# Mutating a helical minibinder against LAMTOR3

Our target was Ragulator complex protein LAMTOR3 from Macrostomum lignano: MDALRRFFESYLSSLDGIDAILLSDRCGVPLISAALPERHWTVDLVVKRGLVPSFCQAGDHANRAGLGAPDCAICQFNQMTVVQMSCQPLVVTVVGRPGCNIGLASSLLSDKAFAEQVARLQRVIPNDLSDSSVQA

We started from this 65-residue minibinder: SLAEKEAALRKSAKYQKRLVEMAYDENELINGTKSPEKRAEWRAELERIQELYKEAVREYKRIRN

Modelled complex:
């Protein structure tokens, strides 16, 4: 746990304009979070305001409408930029400054070191929790 | 209903934390060991906690509606 947390904190500090990274389940329960000093409130905001379940609900709506689930959602606010990506069963939430590099934020799952940590967690967190309503 | 949502999330968080710890138990405690019995015990406990986690998430989703 401490080594994993240090990895994400060090990784975060190497990213320009990125304040926090949160890995969570679809309910928004944090698995790992990292934030720059004095920026932990951004993670608290994401968790307490339900931004992760909202992202997942939008994806479920898009699927029901036949559009498929979004790979990435980008929301720019006056005080921050929030980028959310699905990596089932996990959700990656990246919080940056309003002018942060969105291409960087939206491509973290393409980085080998980051992706390896996510994959380890994917192996133990169960995937889809509801499927068919019909049983033989 | 807000109290029920919070209780369901707390239960889900408890099981998820255990699952994360077990991911690192596999690397630190089992890695390099030749004990099939310990691996089987770990796998059985993982599956048990995964079921508890899934039940807690289903409860939260039902209440969220």
């Amino acid at each position: 746990m401490d080594a994993l947390r240090r990895f994400f904190e060090s990784y975060l500090s190497s990213l320009d304009g990125i304040d926090a990274i949160l890995l969570s389940d679809r309910c928004g329960v944090p698995l790992i979070s990292a934030a720059l000093p004095e920026r932990h409130w951004t993670v608290d905001l994401v968790v307490k305001r339900g931004l992760v379940p909202s992202f997942c609900q939008a994806g479920d709506h898009a699927n029901r409408a036949g559009l498929g689930a979004p790979d990435c959602a980008i929301c720019q606010f006056n005080q921050m930029t929030v980028v959310q990506m699905s990596c089932q069963p996990l959700v990656v939430t990246v919080v940056g400054r309003p002018g942060c590099n969105i291409g960087l934020a939206s491509s973290l799952l393409s980085d080998k070191a980051f992706a390896e940590q996510v994959a380890r967690l994917q192996r133990v967190i169960p995937n889809d929790l509801s499927d068919s309503s019909v049983q033989a | 209903s807000l109290a029920e949502k919070e209780a369901a999330l707390r239960k889900s968080a408890k099981y998820q934390k255990r699952l994360v710890e077990m991911a690192y138990d596999e690397n630190e405690l089992i890695n390099g060991t030749k004990s099939p019995e310990k691996r089987a015990e770990w796998r059985a406990e993982l599956e048990r906690i995964q079921e508890l986690y899934k039940e807690a998430v289903r409860e939260y989703k039902r209440i969220r509606n």

The site on the target combined hydrophobic residues, including Met1, Leu4, Val29, Leu31, Val124, Ile125 and Pro126, with charged ones such as Asp25 and Arg120. The binder laid two helices across it, the first presenting Gln16, Val20 and Tyr24, and the second Gln50, Tyr53 and Tyr60, among others.

Every structure and outcome here was computed, with predicted interfaces compared and nothing measured. Each design was built on the best design so far and judged against it.

## Valine in place of Ala23, threonine in place of Tyr24

With valine at 23 and threonine at 24, predicted binding suffered. Ala23 had rested against the target's Val124, and Tyr24 against its Leu4 and Arg120. The mutant could not be placed confidently, so crowding at 23 and loss of the ring at 24 both remained possible explanations.

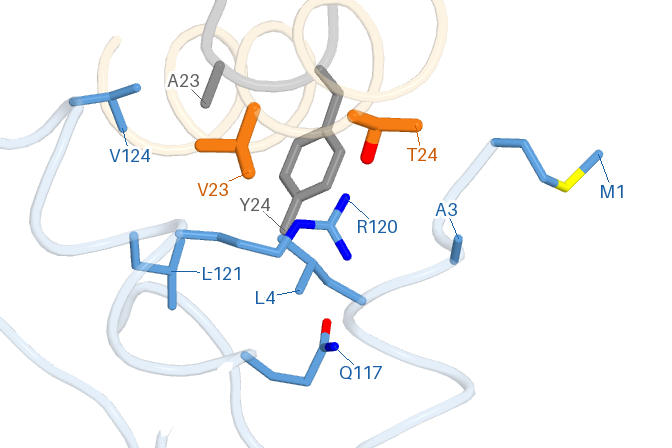
Valine in place of Ala23 and threonine in place of Tyr24, old side chains gray and new ones orange, with target residues including Leu4, Arg120 and Val124 in blue. Dashes in these pictures mark polar contacts in a single prediction; some don't hold up in repeat predictions, and the text doesn't count them.

## Methionine in place of Leu9, glutamine in place of Leu46

The binder with methionine at 9 and glutamine at 46 was expected to bind far less avidly. Leu9 had only grazed the target's Cys27 and Val29, while Leu46 leaned on its Val124. No reliable pose emerged. Polar glutamine may have suited that valine poorly, but neither mutation was tested alone.

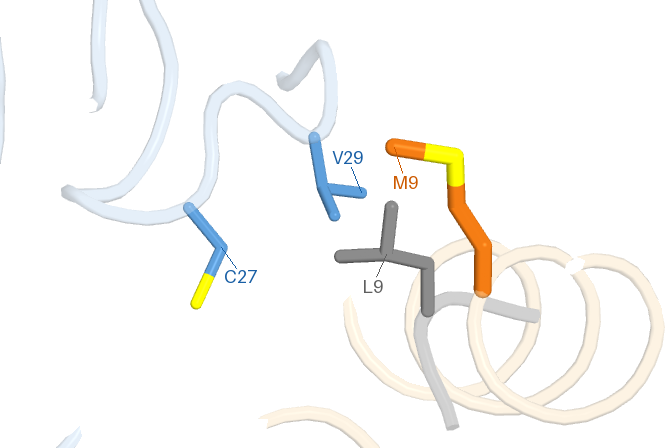
Methionine in place of Leu9, with the target's Cys27 and Val29.

## Proline in place of Arg58

Next came proline at 58, and modelled binding diminished. Arg58 had hardly met the target's Leu129, and the mutant's placement was uncertain. Proline lacks the backbone hydrogen that a helix uses for bonding, so I suspect it disturbed the second helix.

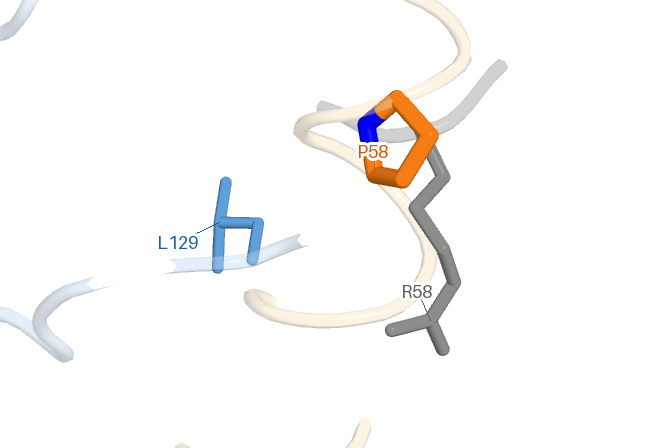
Proline in place of Arg58, laid onto the earlier pose beside the target's Leu129.

## Arginine in place of Tyr24

With the starting design still our baseline, arginine at 24 lowered predicted affinity. The tyrosine's packing against the target's Leu4 and Arg120 gave way to an unsettled pose. A flexible, positive side chain was plausibly a poor substitute for a ring beside a leucine and another positive charge.

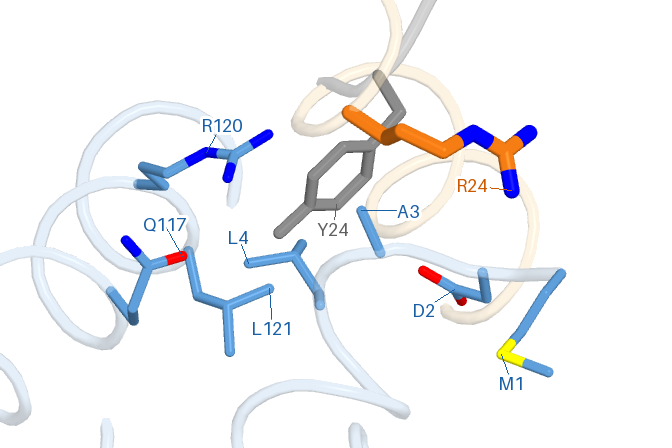
Arginine in place of Tyr24, with target residues including Met1, Leu4 and Arg120.

## Asparagine in place of Tyr53, lysine in place of Arg64

My read on asparagine at 53 with lysine at 64 was a probable loss in computed affinity. Tyr53 had hydrogen-bonded to the target's Asp25 and covered its Ile125 and Pro126, whereas Arg64 merely brushed its Pro53. Losing the ring seemed the likelier cause, though the pair was not separated and gave no dependable pose.

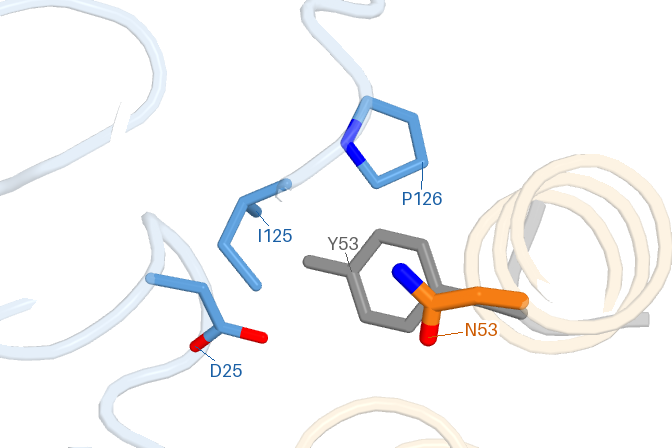
Asparagine in place of Tyr53, with the target's Asp25, Ile125 and Pro126.

## Phenylalanine in place of Glu26

With phenylalanine at 26, predicted binding improved greatly, and this became the best design so far. Neither side chain touched the target steadily, but the binder shifted. Its Val20 reached the target's Ile125, Asn27 met Val124, and Glu28 formed a salt bridge with Arg120. Meanwhile its Gln16 lost contact with the target's Leu31 and a hydrogen bond to the Val29 backbone, and Leu19 left Ile125. The benefit was apparently indirect; the contacts did not explain why the pose moved.

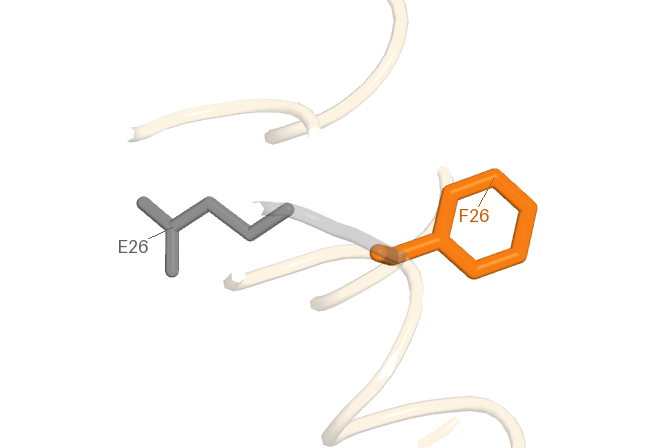
Phenylalanine in place of Glu26, with no target residue close enough to draw.

## Phenylalanine in place of Tyr24, methionine in place of Leu46

The binder with phenylalanine at 24 and methionine at 46 was predicted to bind more avidly, and both mutations were carried forward. In the shifted pose, Tyr24 had touched the target's Met1, Leu4 and Arg120, hydrogen-bonding to the last. Phe24 gave up that bond, kept the packing and added the target's Val124, from which the binder's Ala23 withdrew. Position 46 made no lasting contact before or after. A less polar ring may have suited this patch, though methionine could also have contributed.

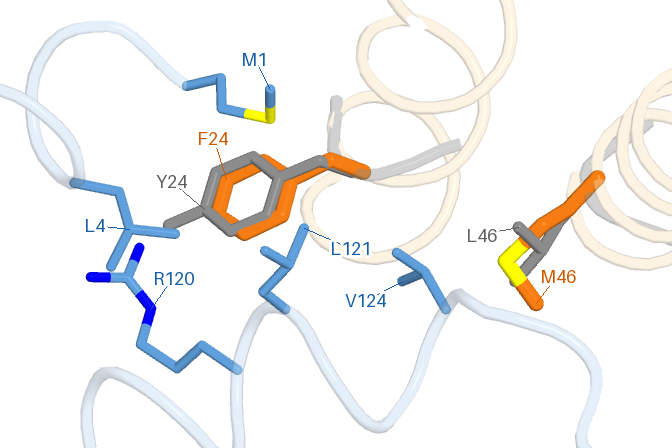
Phenylalanine in place of Tyr24 and methionine in place of Leu46, with target residues including Met1, Leu4, Arg120 and Val124.

## Glutamate in place of Arg10, glycine in place of Lys34

Then came glutamate at 10 and glycine at 34, and computed binding diminished sharply. Neither original residue, in the first helix and the loop respectively, had held the target, and the mutant found no convincing pose. The contacts left this loss unexplained.

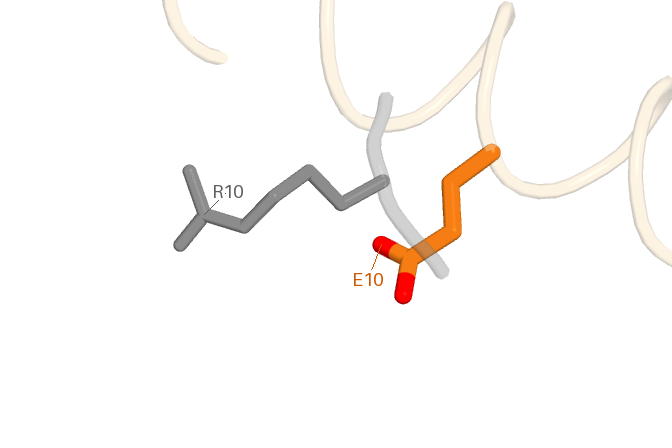
Glutamate in place of Arg10, with no target residue near enough to show.

## Glycine in place of Ala23, glutamine in place of Arg64

Against the best design so far, glycine at 23 with glutamine at 64 greatly lowered predicted affinity. Ala23 had only skimmed the target's Val124, and Arg64 its Cys27 and Pro53. The new pose was unreliable. Flexible glycine might have loosened the first helix, but its effect was not isolated.

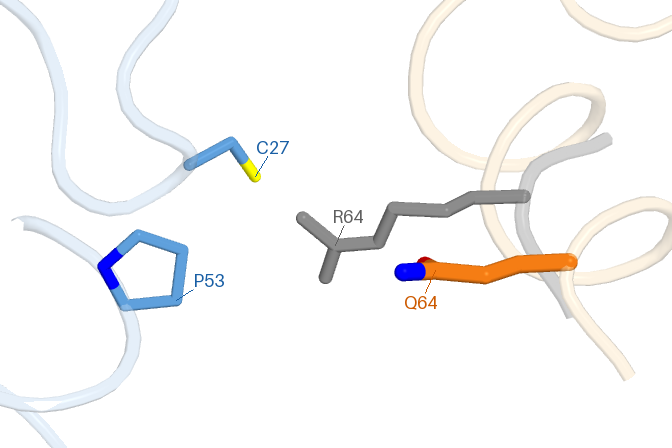
Glutamine in place of Arg64, laid onto the earlier pose with the target's Cys27 and Pro53.

## Lysine in place of Arg39

I read lysine at 39 as probably making no real difference to modelled affinity, and it was not kept. The swap conserved a positive charge on the second helix, and neither residue engaged the target steadily.

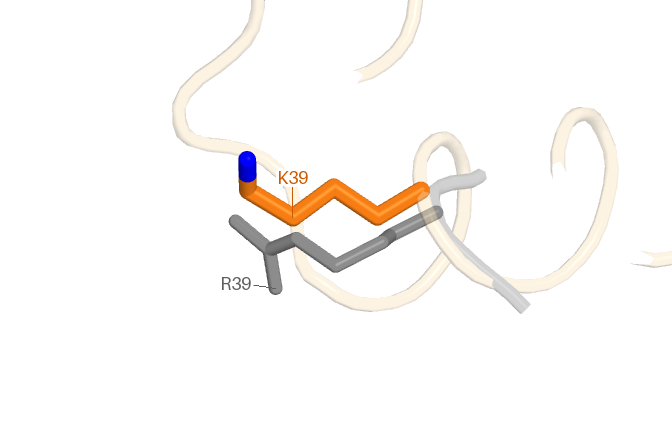
Lysine in place of Arg39, with no target residue in drawing range.

## Aspartate in place of Phe24, tryptophan in place of Tyr53

With aspartate at 24 and tryptophan at 53, predicted binding suffered badly. Phe24 had nestled among the target's Met1, Leu4, Arg120 and Val124, and Tyr53 against its Ile125, Pro126 and Leu129. No trustworthy pose remained. Charge in a largely hydrophobic patch, an oversized ring at 53, or both could have been responsible.

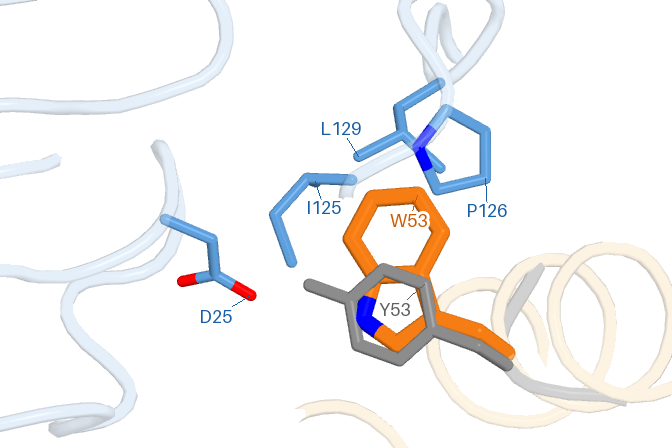
Tryptophan in place of Tyr53, laid onto the earlier pose with the target's Asp25, Ile125, Pro126 and Leu129.

## Lysine in place of Glu55

The binder with lysine at 55 was expected to bind about as avidly as the best design so far, so glutamate stayed. Neither side chain made a stable target contact, which may explain why reversing the charge mattered little.

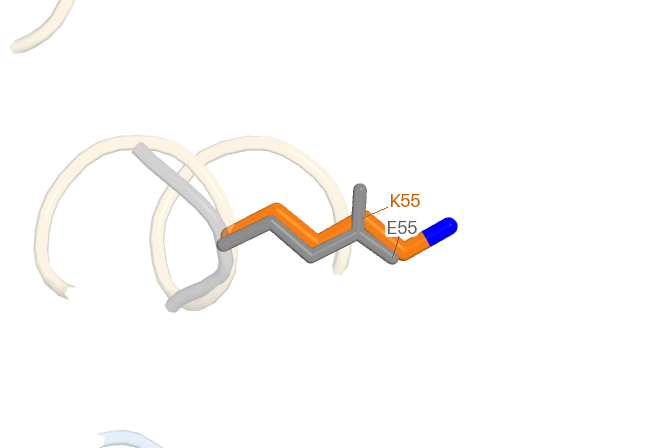
Lysine in place of Glu55, with no target residue close enough to appear.

## Isoleucine in place of Phe24, valine in place of Tyr60

For isoleucine at 24 with valine at 60, modelled binding was much diminished. Ile24 retained the target's Val124 but lost Met1, Leu4 and Arg120, and Val60 lost the tyrosine's hold on the target's Cys27 and Val29. Elsewhere, the binder's Ala23, Val57 and Arg64 gained contacts, while Ala13 and Val20 lost some. Smaller, branched side chains apparently lacked the rings' reach, though I could not divide the loss between them.

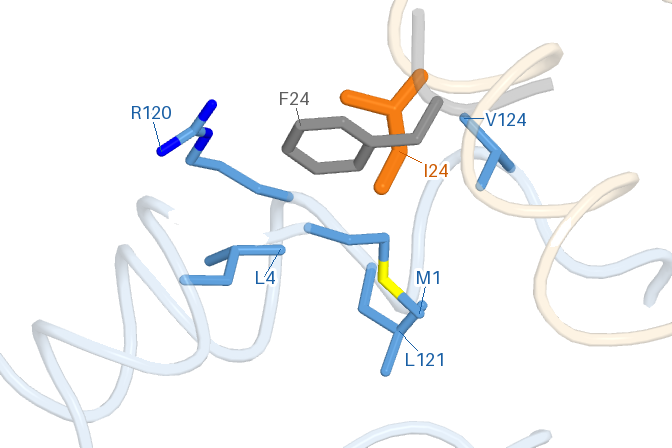
Isoleucine in place of Phe24, with target residues including Met1, Leu4, Arg120 and Val124.

## Lysine in place of Leu29

Lysine at the binder's position 29 kept predicted affinity at baseline and was not adopted. This first-helix position had no persistent target contact, whether hydrophobic or charged.

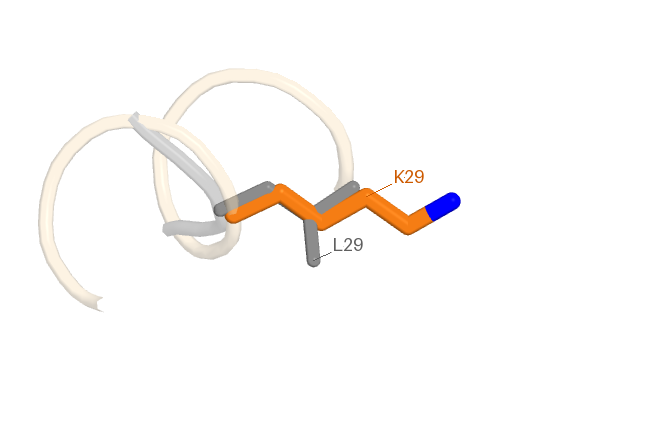
Lysine in place of Leu29, with no target residue near enough to draw.

## Glutamate in place of Gln50

My read on glutamate at 50 was a probable loss in predicted affinity. Both side chains lay against the target's Pro126, but only glutamine hydrogen-bonded to the backbone of its Val124. An amide can donate a hydrogen bond to a backbone carbonyl and a carboxylate cannot, which likely explained the difference between these similarly shaped residues.

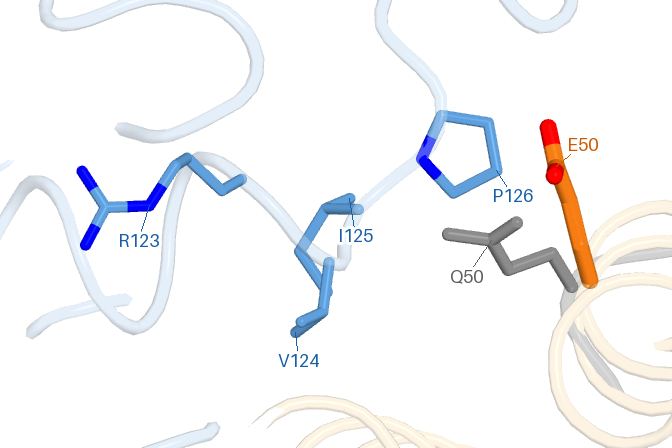
Glutamate in place of Gln50, with the target's Arg123, Val124, Ile125 and Pro126.

## Lysine in place of Glu37

With lysine at 37, computed binding was essentially unaffected, and glutamate remained. Here, early in the second helix, neither residue had a regular partner on the target.

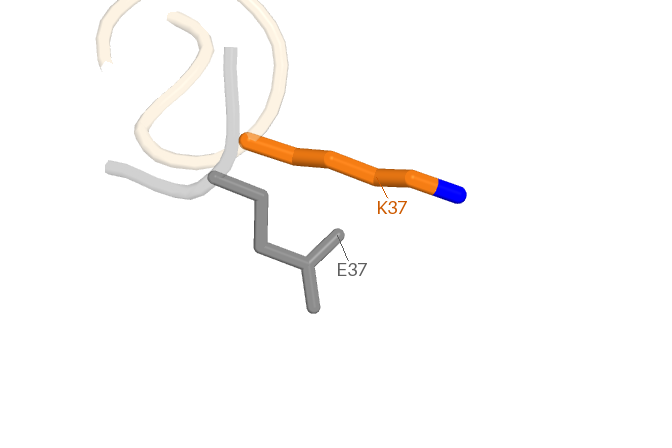
Lysine in place of Glu37, with no target residue close enough to show.

## Methionine in place of Leu29, tyrosine in place of Trp42

The binder with methionine at 29 and tyrosine at 42 was predicted to bind about as avidly as the best design so far, and was set aside. Neither position touched the target consistently, before or after.

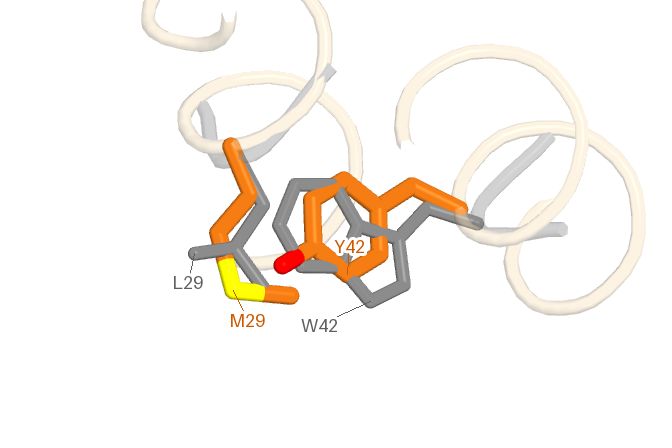
Methionine in place of Leu29 and tyrosine in place of Trp42, with no target residue in drawing range.

## The resulting design and what the target favored

The best design overall carried phenylalanine in place of both Tyr24 and Glu26, and methionine in place of Leu46: SLAEKEAALRKSAKYQKRLVEMAFDFNELINGTKSPEKRAEWRAEMERIQELYKEAVREYKRIRN

It had a confidently modelled interface and was predicted to bind far better than the start.

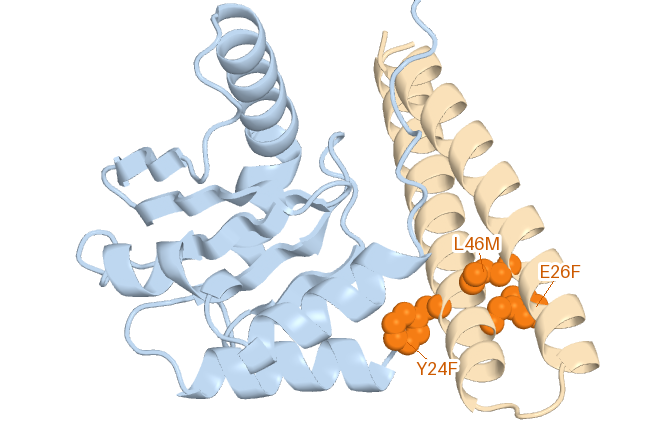
The whole final complex, target pale blue and binder pale orange, with side chains that differ from the start as orange spheres.

So what did the predictions favor? On the first helix, they favored an aromatic ring at 24, against the target's Met1, Leu4, Arg120 and Val124. Every design without it fared worse, although only arginine was tested alone. Around it, the binder's hydrophobic Val20 met the target's Met1, Leu31 and Ile125, and acidic Glu28 paired with Arg120, though neither was varied. Phenylalanine at 26 was favored too, apparently through the pose.

On the second helix, they favored a hydrogen-bond donor, glutamine, at 50. Tyrosines at 53 and 60 covered the target around Pro126 and Cys27 respectively, and seemed worth keeping, on the evidence of paired mutations only.

The predictions argued against charged or small residues at 24, an acid at 50 and proline within a helix, and more tentatively against glycine at 23 or glutamine at 46. Binder positions 29, 37, 39, 42 and 55 tolerated what was tried, but the paired mutations at 10 and 34 warned that lacking a target contact did not make a position safe to change.